Q: How can a nanobody grip a site where greasy leucine, methionine and phenylalanine side chains lie among charged groups that prefer water? The target is the iron transport protein FeoA.

Target: MARTVDDLQPGESGIVKKHRVHGSLGKHLREMGLINGTAIKLERRAPLGYPVEIRIQGFSLALRKEEAQAIELQ

Starting nanobody: EVQLVESGGGLVQPGGSLTLSCAASGSTYIIDFMAWYRQAPGKKRELVAGITYSGLTLYMDSVKGRFTISRDNAKNSVYLQMNSLRAEDTAVYYCAAEIITPGLRKYWGQGTLVTVSS

Structure prediction before any mutation:
């Protein structure tokens, strides 16, 4: 299986390959640079594992499992 | 026709708190994304915080931990709780709403002024 944001440990960074996040959130992610080659960091996980807090280019986002799995890493 | 009405702006001292509110009316469609933007004098309008219909949030780094966005889907309303306010937060704050179906549309409120000053 391809490596995704969901595979990161807290504090770990990865390099985005592509993503399939839908809707307005997906649009905003692309505008903020969630594209091939951009660094993304998983800051923390909620106690039950989700949502996960990620950081990209000056923004923090809370993602569900589905969105984290939709962001493929290099 | 979707209309957005903001309220809650005002003058506050550094370290203070304000709650901004925005109600959307006139939509027969689900509002996929609601957000707060701000524009300070001489600067471009910037996204401050956003929230999806399902409750997923995003925040710009400079407000993370101080601002909390929430929404009430039954009222088509979005809120921004602003704590630990700083002079740098002074701006006109705009509510925005995005509807994807039947075609992507973005709607703006007229803005509410937040001034953080001693």
């Amino acid at each position: 299986m391809a490596r995704t944001v969901d595979d990161l440990q807290p504090g770990e960074s990865g390099i985005v390959k592509k993503h399939r996040v839908h809707g307005s959130l997906g649009k905003h992610l692309r505008e903020m640079g969630l594209i091939n080659g951009t660094a993304i960091k998983l800051e923390r996980r909620a106690p039950l594992g989700y949502p996960v807090e990620i950081r990209i280019q000056g923004f923090s986002l809370a993602l569900r499992k589905e969105e984290a799995q939709a962001i493929e890493l290099q | 026709e979707v209309q957005l009405v903001e309220s809650g702006g005002g003058l506050v001292q550094p370290g203070g708190s304000l709650t901004l509110s925005c109600a959307a009316s006139g939509s027969t469609y689900i509002i996929d994304f609601m957000a707060w933007y701000r524009q300070a004098p001489g600067k471009k309008r910037e996204l401050v915080a956003g929230i999806t219909y399902s409750g997923l949030t995003l925040y710009m780094d400079s407000v993370k931990g101080r601002f909390t966005i929430s929404r009430d889907n039954a009222k088509n309303s979005v809120y921004l709780q602003m704590n630990s306010l700083r002079a740098e937060d002074t701006a006109v704050y705009y509510c925005a709403a995005e509807i994807i179906t039947p075609g992507l549309r973005k709607y703006w409120g007229q803005g509410t002024l937040v001034t953080v000053s001693s």

A: It has to cover the nonpolar surface while keeping polar groups satisfied. All structures and outcomes here are computed predictions, not assay results. Numbering is sequential along each chain. Each candidate is compared with the parent, the best design so far, which initially has no reliable docked position.

Q: Suppose D32N+I100L were present. Would the nanobody bind more poorly?

A: Yes, it is predicted to. CDR1 loses a charge and CDR3 gets a differently branched side chain, but neither design docks convincingly, so contacts cannot explain the decline.

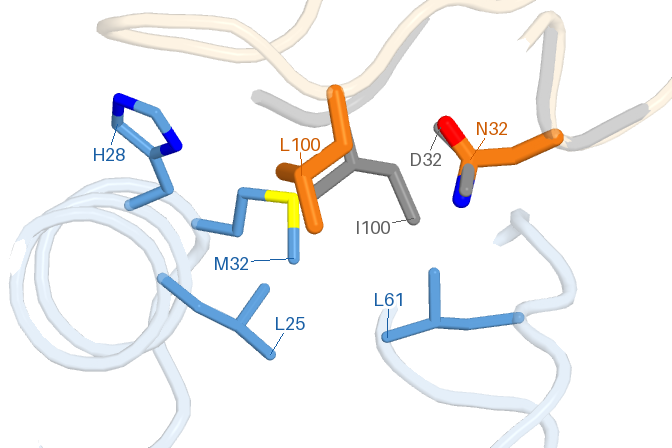
D32N+I100L, with the old binder overlaid on the new pose, near target Leu25, His28, Met32 and Leu61 (old side chains gray, new orange, target blue). The close-ups each come from a single predicted structure, whose polar contacts are dashed; the discussion ignores those that don't recur across predictions.

Q: Does S54Q+E98D tend to improve or spoil binding?

A: It improves predicted binding and becomes the parent. A defined complex emerges: the backbone of binder Gln54 hydrogen-bonds to target Arg64, while Asp98 in CDR3 rests against target Ser24 and hydrogen-bonds to target His28. The shorter acid may fit that helix better, though either substitution could be responsible.

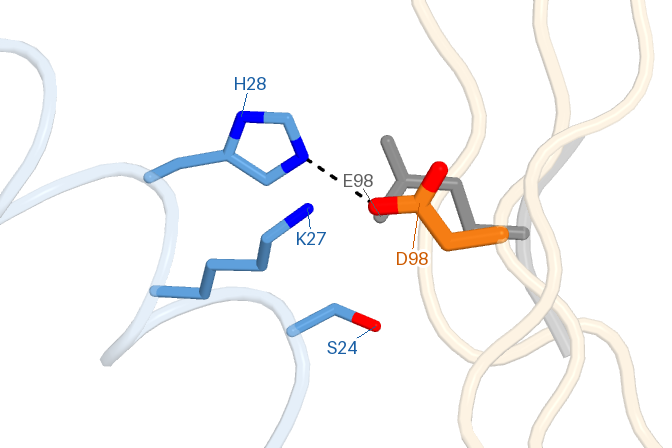
E98D beside target Ser24, Lys27 and His28.

Q: Summarise the consequence of Y53R+Q54S.

A: Predicted binding is essentially unaltered, and the parent stays. Neither residue at CDR2 position 53 steadily touches the target. Binder Ser54 still offers target Arg64 a hydrogen bond, and binder Leu104 gains contact with target Ser24.

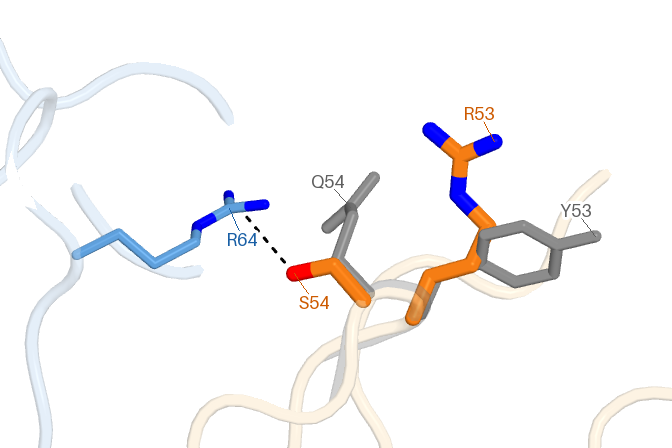
Y53R+Q54S with target Arg64.

Q: Would L58T+Y59L make a poorer binder?

A: Yes, a far poorer one, with no dependable pose in the prediction. The parent's Leu58, in CDR2, nestles against target Met32, Phe59 and Leu61, while its Tyr59 pairs backbones with target Ser60. Smaller, polar threonine probably covers that greasy patch badly.

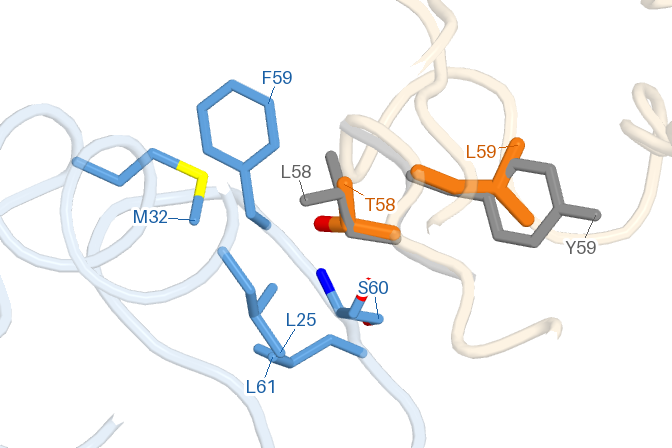
L58T+Y59L overlaid on the parent's pose, near target Met32, Phe59, Ser60 and Leu61.

Q: Does D32K+Y59A help or hurt?

A: It hurts predicted binding badly, leaving the docking uncertain. Binder Asp32 hydrogen-bonds to both the backbone and side chain of target Ser24, and lysine cannot accept such bonds. Alanine could retain the backbone bond to target Ser60, but may support the strand less well.

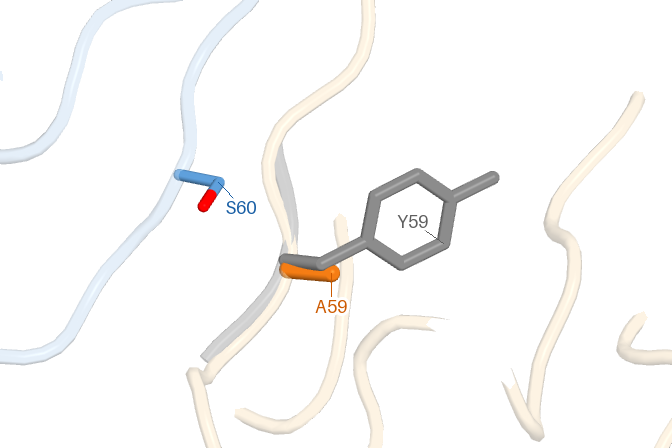
Y59A beside target Ser60.

Q: What follows from F33G+L58F?

A: Greatly reduced binding is predicted, with no settled pose. Glycine removes the CDR1 ring that lies against target Ser24 and His28, while phenylalanine may crowd the patch that binder Leu58 occupies.

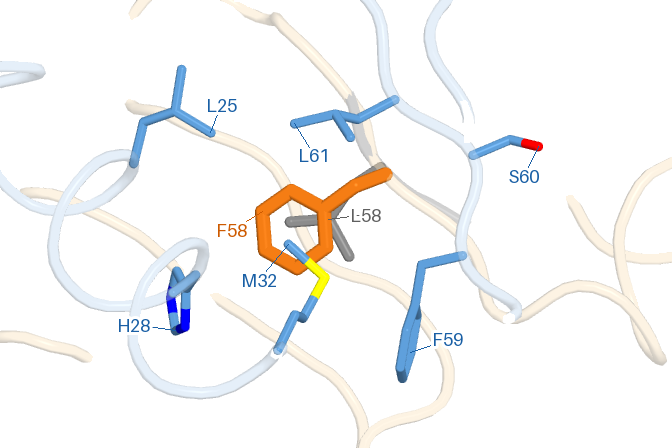
L58F among target Met32, Phe59 and Leu61.

Q: Suppose F33Y alone were present. Would binding suffer?

A: Yes, severely, according to the prediction. One added hydroxyl is enough to lose reliable docking, suggesting that the ring's position against target Ser24 and His28 leaves no room, or no partner, for a polar tip.

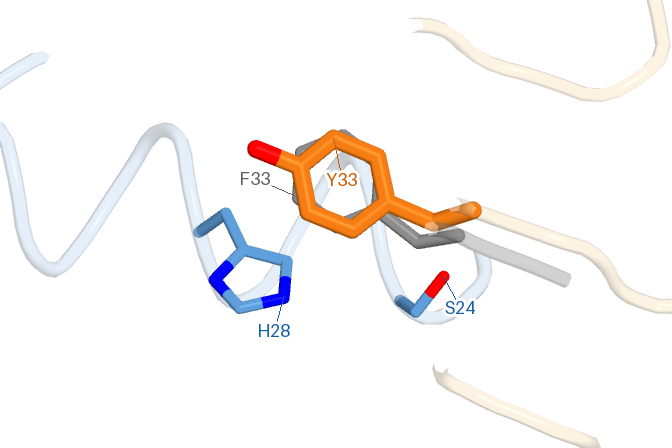
F33Y beside target Ser24 and His28.

Q: Does G55Q+L56M improve or spoil things?

A: It improves modelled binding, and both substitutions carry forward. In CDR2, Leu56 touches only target Arg64, whereas Met56 also reaches target Leu25, Leu63 and Glu67, although binder Asp61 loses a hydrogen bond to target Ser60. Position 55 makes no lasting contact either way, so methionine's flexible reach is a plausible but unisolated cause.

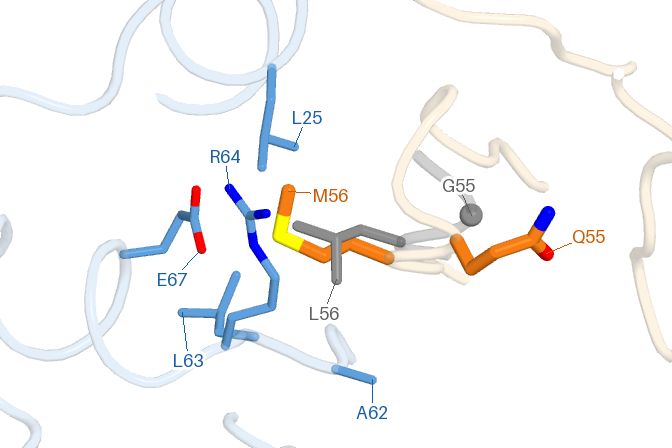
G55Q+L56M with target Leu25, Leu63, Arg64 and Glu67.

Q: Summarise the effect of D32Y+M56Q.

A: Much weaker predicted binding, without a credible pose. Tyrosine removes the carboxylate that bonds to target Ser24, and glutamine puts a polar amide where methionine meets the target's leucines. Either could be costly.

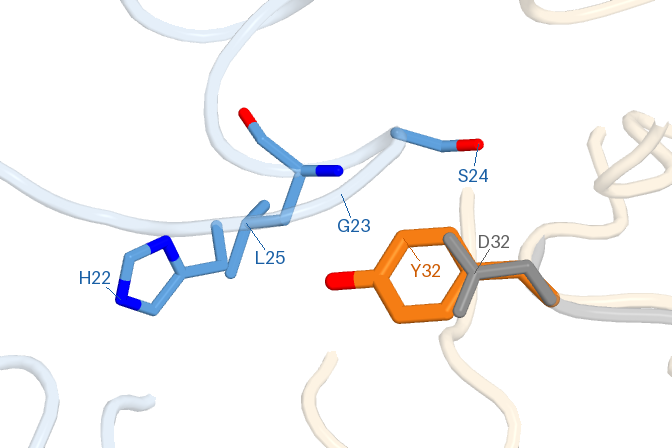
D32Y overlaid on the parent's pose, near target His22, Gly23, Ser24 and Leu25.

Q: Would L58R+Y59S weaken the binder?

A: Yes, a steep drop is predicted, and its placement becomes unclear. Arginine probably brings an unwelcome charge to target Phe59 and Leu61, while serine may loosen the strand that pairs with target Ser60.

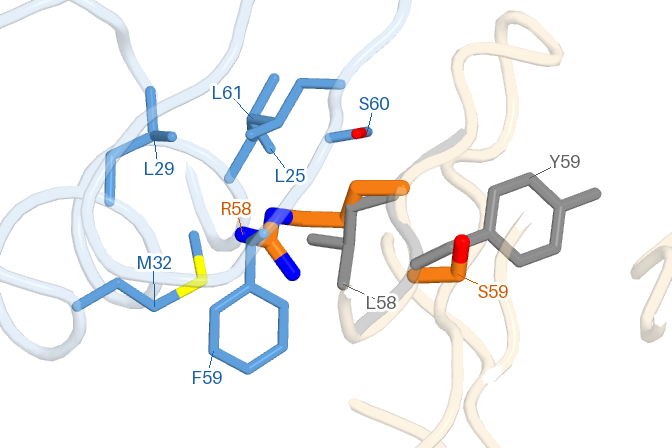
L58R+Y59S overlaid on the parent's pose, near target Phe59, Ser60 and Leu61.

Q: Is D32Y+M56L likely to help or harm?

A: It is expected to harm binding greatly, with no trustworthy docking. Leucine at binder position 56 is compatible with an earlier parent's pose, so suspicion falls mainly on losing the aspartate's bonds to target Ser24.

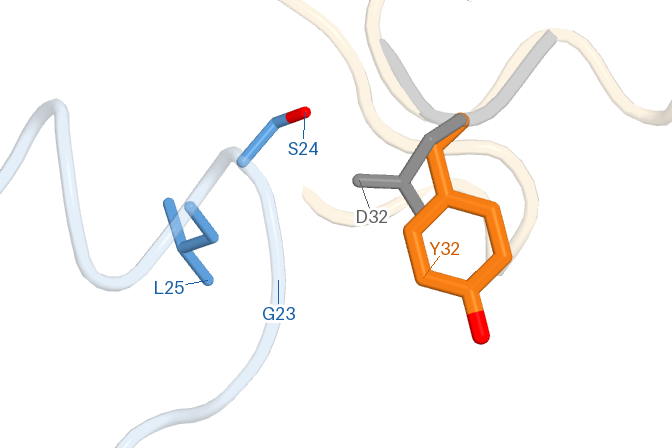
D32Y overlaid on the parent's pose, near target Gly23, Ser24 and Leu25.

Q: What is the consequence of Y59F+D98Y?

A: Sharply reduced computed binding, and no clear pose. Phenylalanine could keep the backbone bond to target Ser60, so a bulky ring replacing binder Asp98 beside target Ser24 and His28 seems the likelier problem, though the effects are not separated.

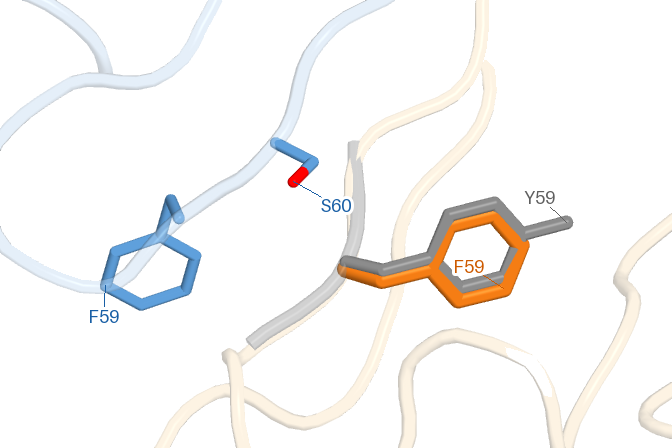
Y59F overlaid on the parent's pose, beside target Phe59 and Ser60.

Q: Suppose the candidate carries F33Q+L58Y. Is it poorer?

A: Yes, far poorer in the prediction, which cannot place it reliably. Glutamine gives up the aromatic face against target Ser24 and His28, and tyrosine may be too large or polar beside target Phe59 and Leu61.

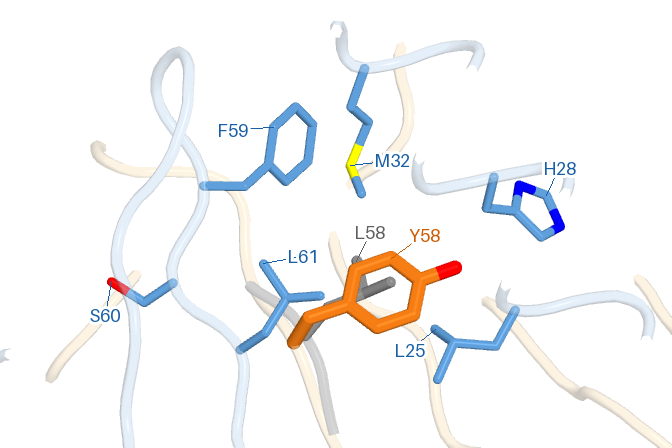
L58Y overlaid on the parent's pose, among target Met32, Phe59 and Leu61.

Q: Does D32Y+Q54S tend to improve or spoil binding?

A: It spoils predicted binding severely, leaving no defined complex. Binder Gln54 leans on target Arg64 in this parent, but serine there is tolerated alongside Y53R. That again suggests the lost bonds to target Ser24 matter more.

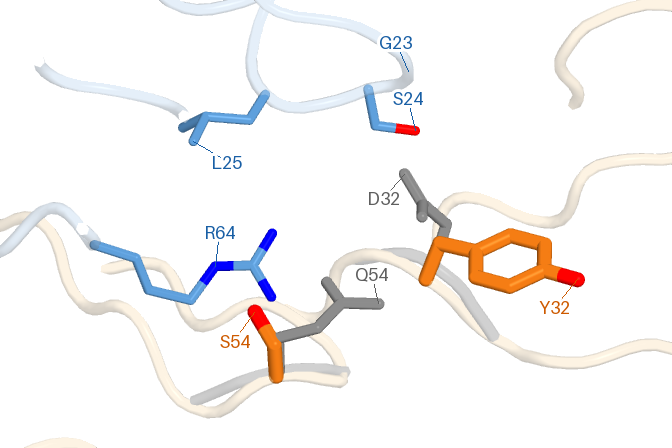
D32Y+Q54S overlaid on the parent's pose, with target Ser24 and Arg64.

Q: Sum up F33L+T52L.

A: Modelled binding is much reduced, and docking becomes doubtful. Leucine lacks the flat ring that meets target Ser24 and His28. In CDR2, Thr52 already touches target Leu25, so a larger side chain may crowd it.

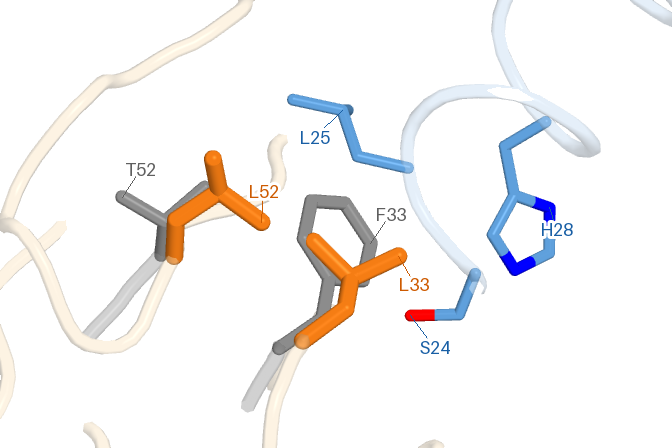
F33L+T52L beside target Ser24, Leu25 and His28.

Q: With T57W, would this become a poorer binder?

A: No, it is predicted to be a far better one, and becomes the parent. In CDR2, Thr57 offers only a backbone pairing with target Ala62. Tryptophan keeps that bond and spreads across target Glu53, Ser60, Leu61 and Ala62, probably burying strand surface that threonine cannot reach.

Nearby contacts shift. Binder Leu47 moves from target Phe59 to Met32, binder Met56 trades target Leu25 for Pro51 and Ala62, and binder Asp32 loses its bond to the side chain of target Ser24 while keeping the backbone one.

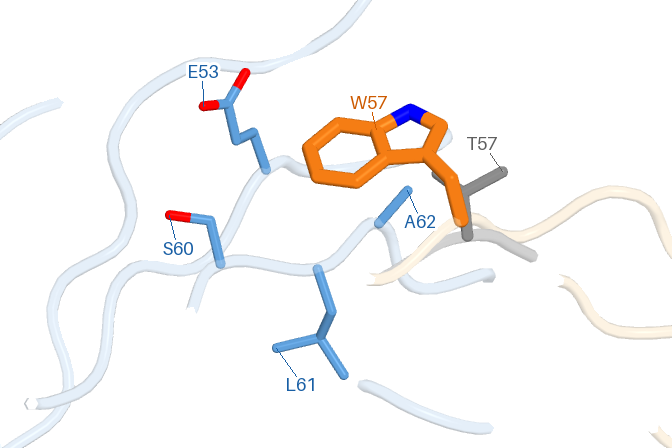
T57W with target Glu53, Ser60, Leu61 and Ala62.

Q: Which design comes out best overall?

A: The one carrying S54Q+G55Q+L56M+T57W+E98D, which has a confidently modelled interface and far better predicted binding than the start.

Final nanobody: EVQLVESGGGLVQPGGSLTLSCAASGSTYIIDFMAWYRQAPGKKRELVAGITYQQMWLYMDSVKGRFTISRDNAKNSVYLQMNSLRAEDTAVYYCAADIITPGLRKYWGQGTLVTVSS

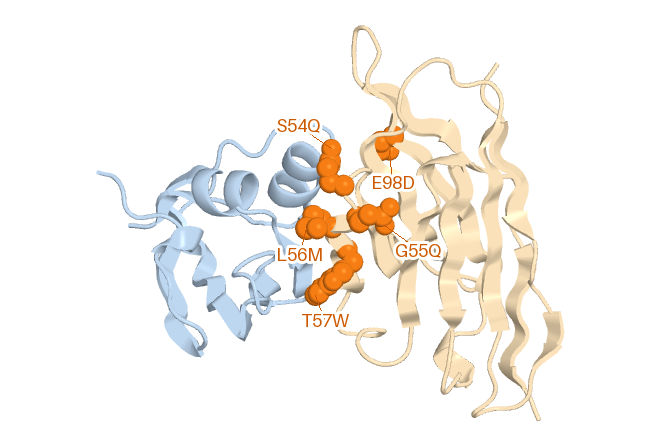
The whole final complex, with the target pale blue, the binder pale orange and side chains that differ from the start as orange spheres.

Q: What does this target want from a binder?

A: The predictions favor a CDR2 that pairs backbones with target Ser60 and Ala62 and presents fitted nonpolar side chains: flexible Met56, compact Leu58 and broad Trp57, the one gain traced to a single substitution. Against the target helix bearing Ser24 and His28, they favor binder Phe33 accompanied by the short acids Asp32 and Asp98. The framework adds salt bridges, from binder Asp61 to target Arg55 and binder Lys64 to target Glu53, although that lysine also approaches the like-charged target Arg44.

They disfavor a hydroxyl on binder Phe33. Less certainly, since the evidence comes from paired substitutions, they also disfavor replacing the short acids or Tyr59, enlarging Thr52, or putting polar, charged or aromatic side chains at binder position 58.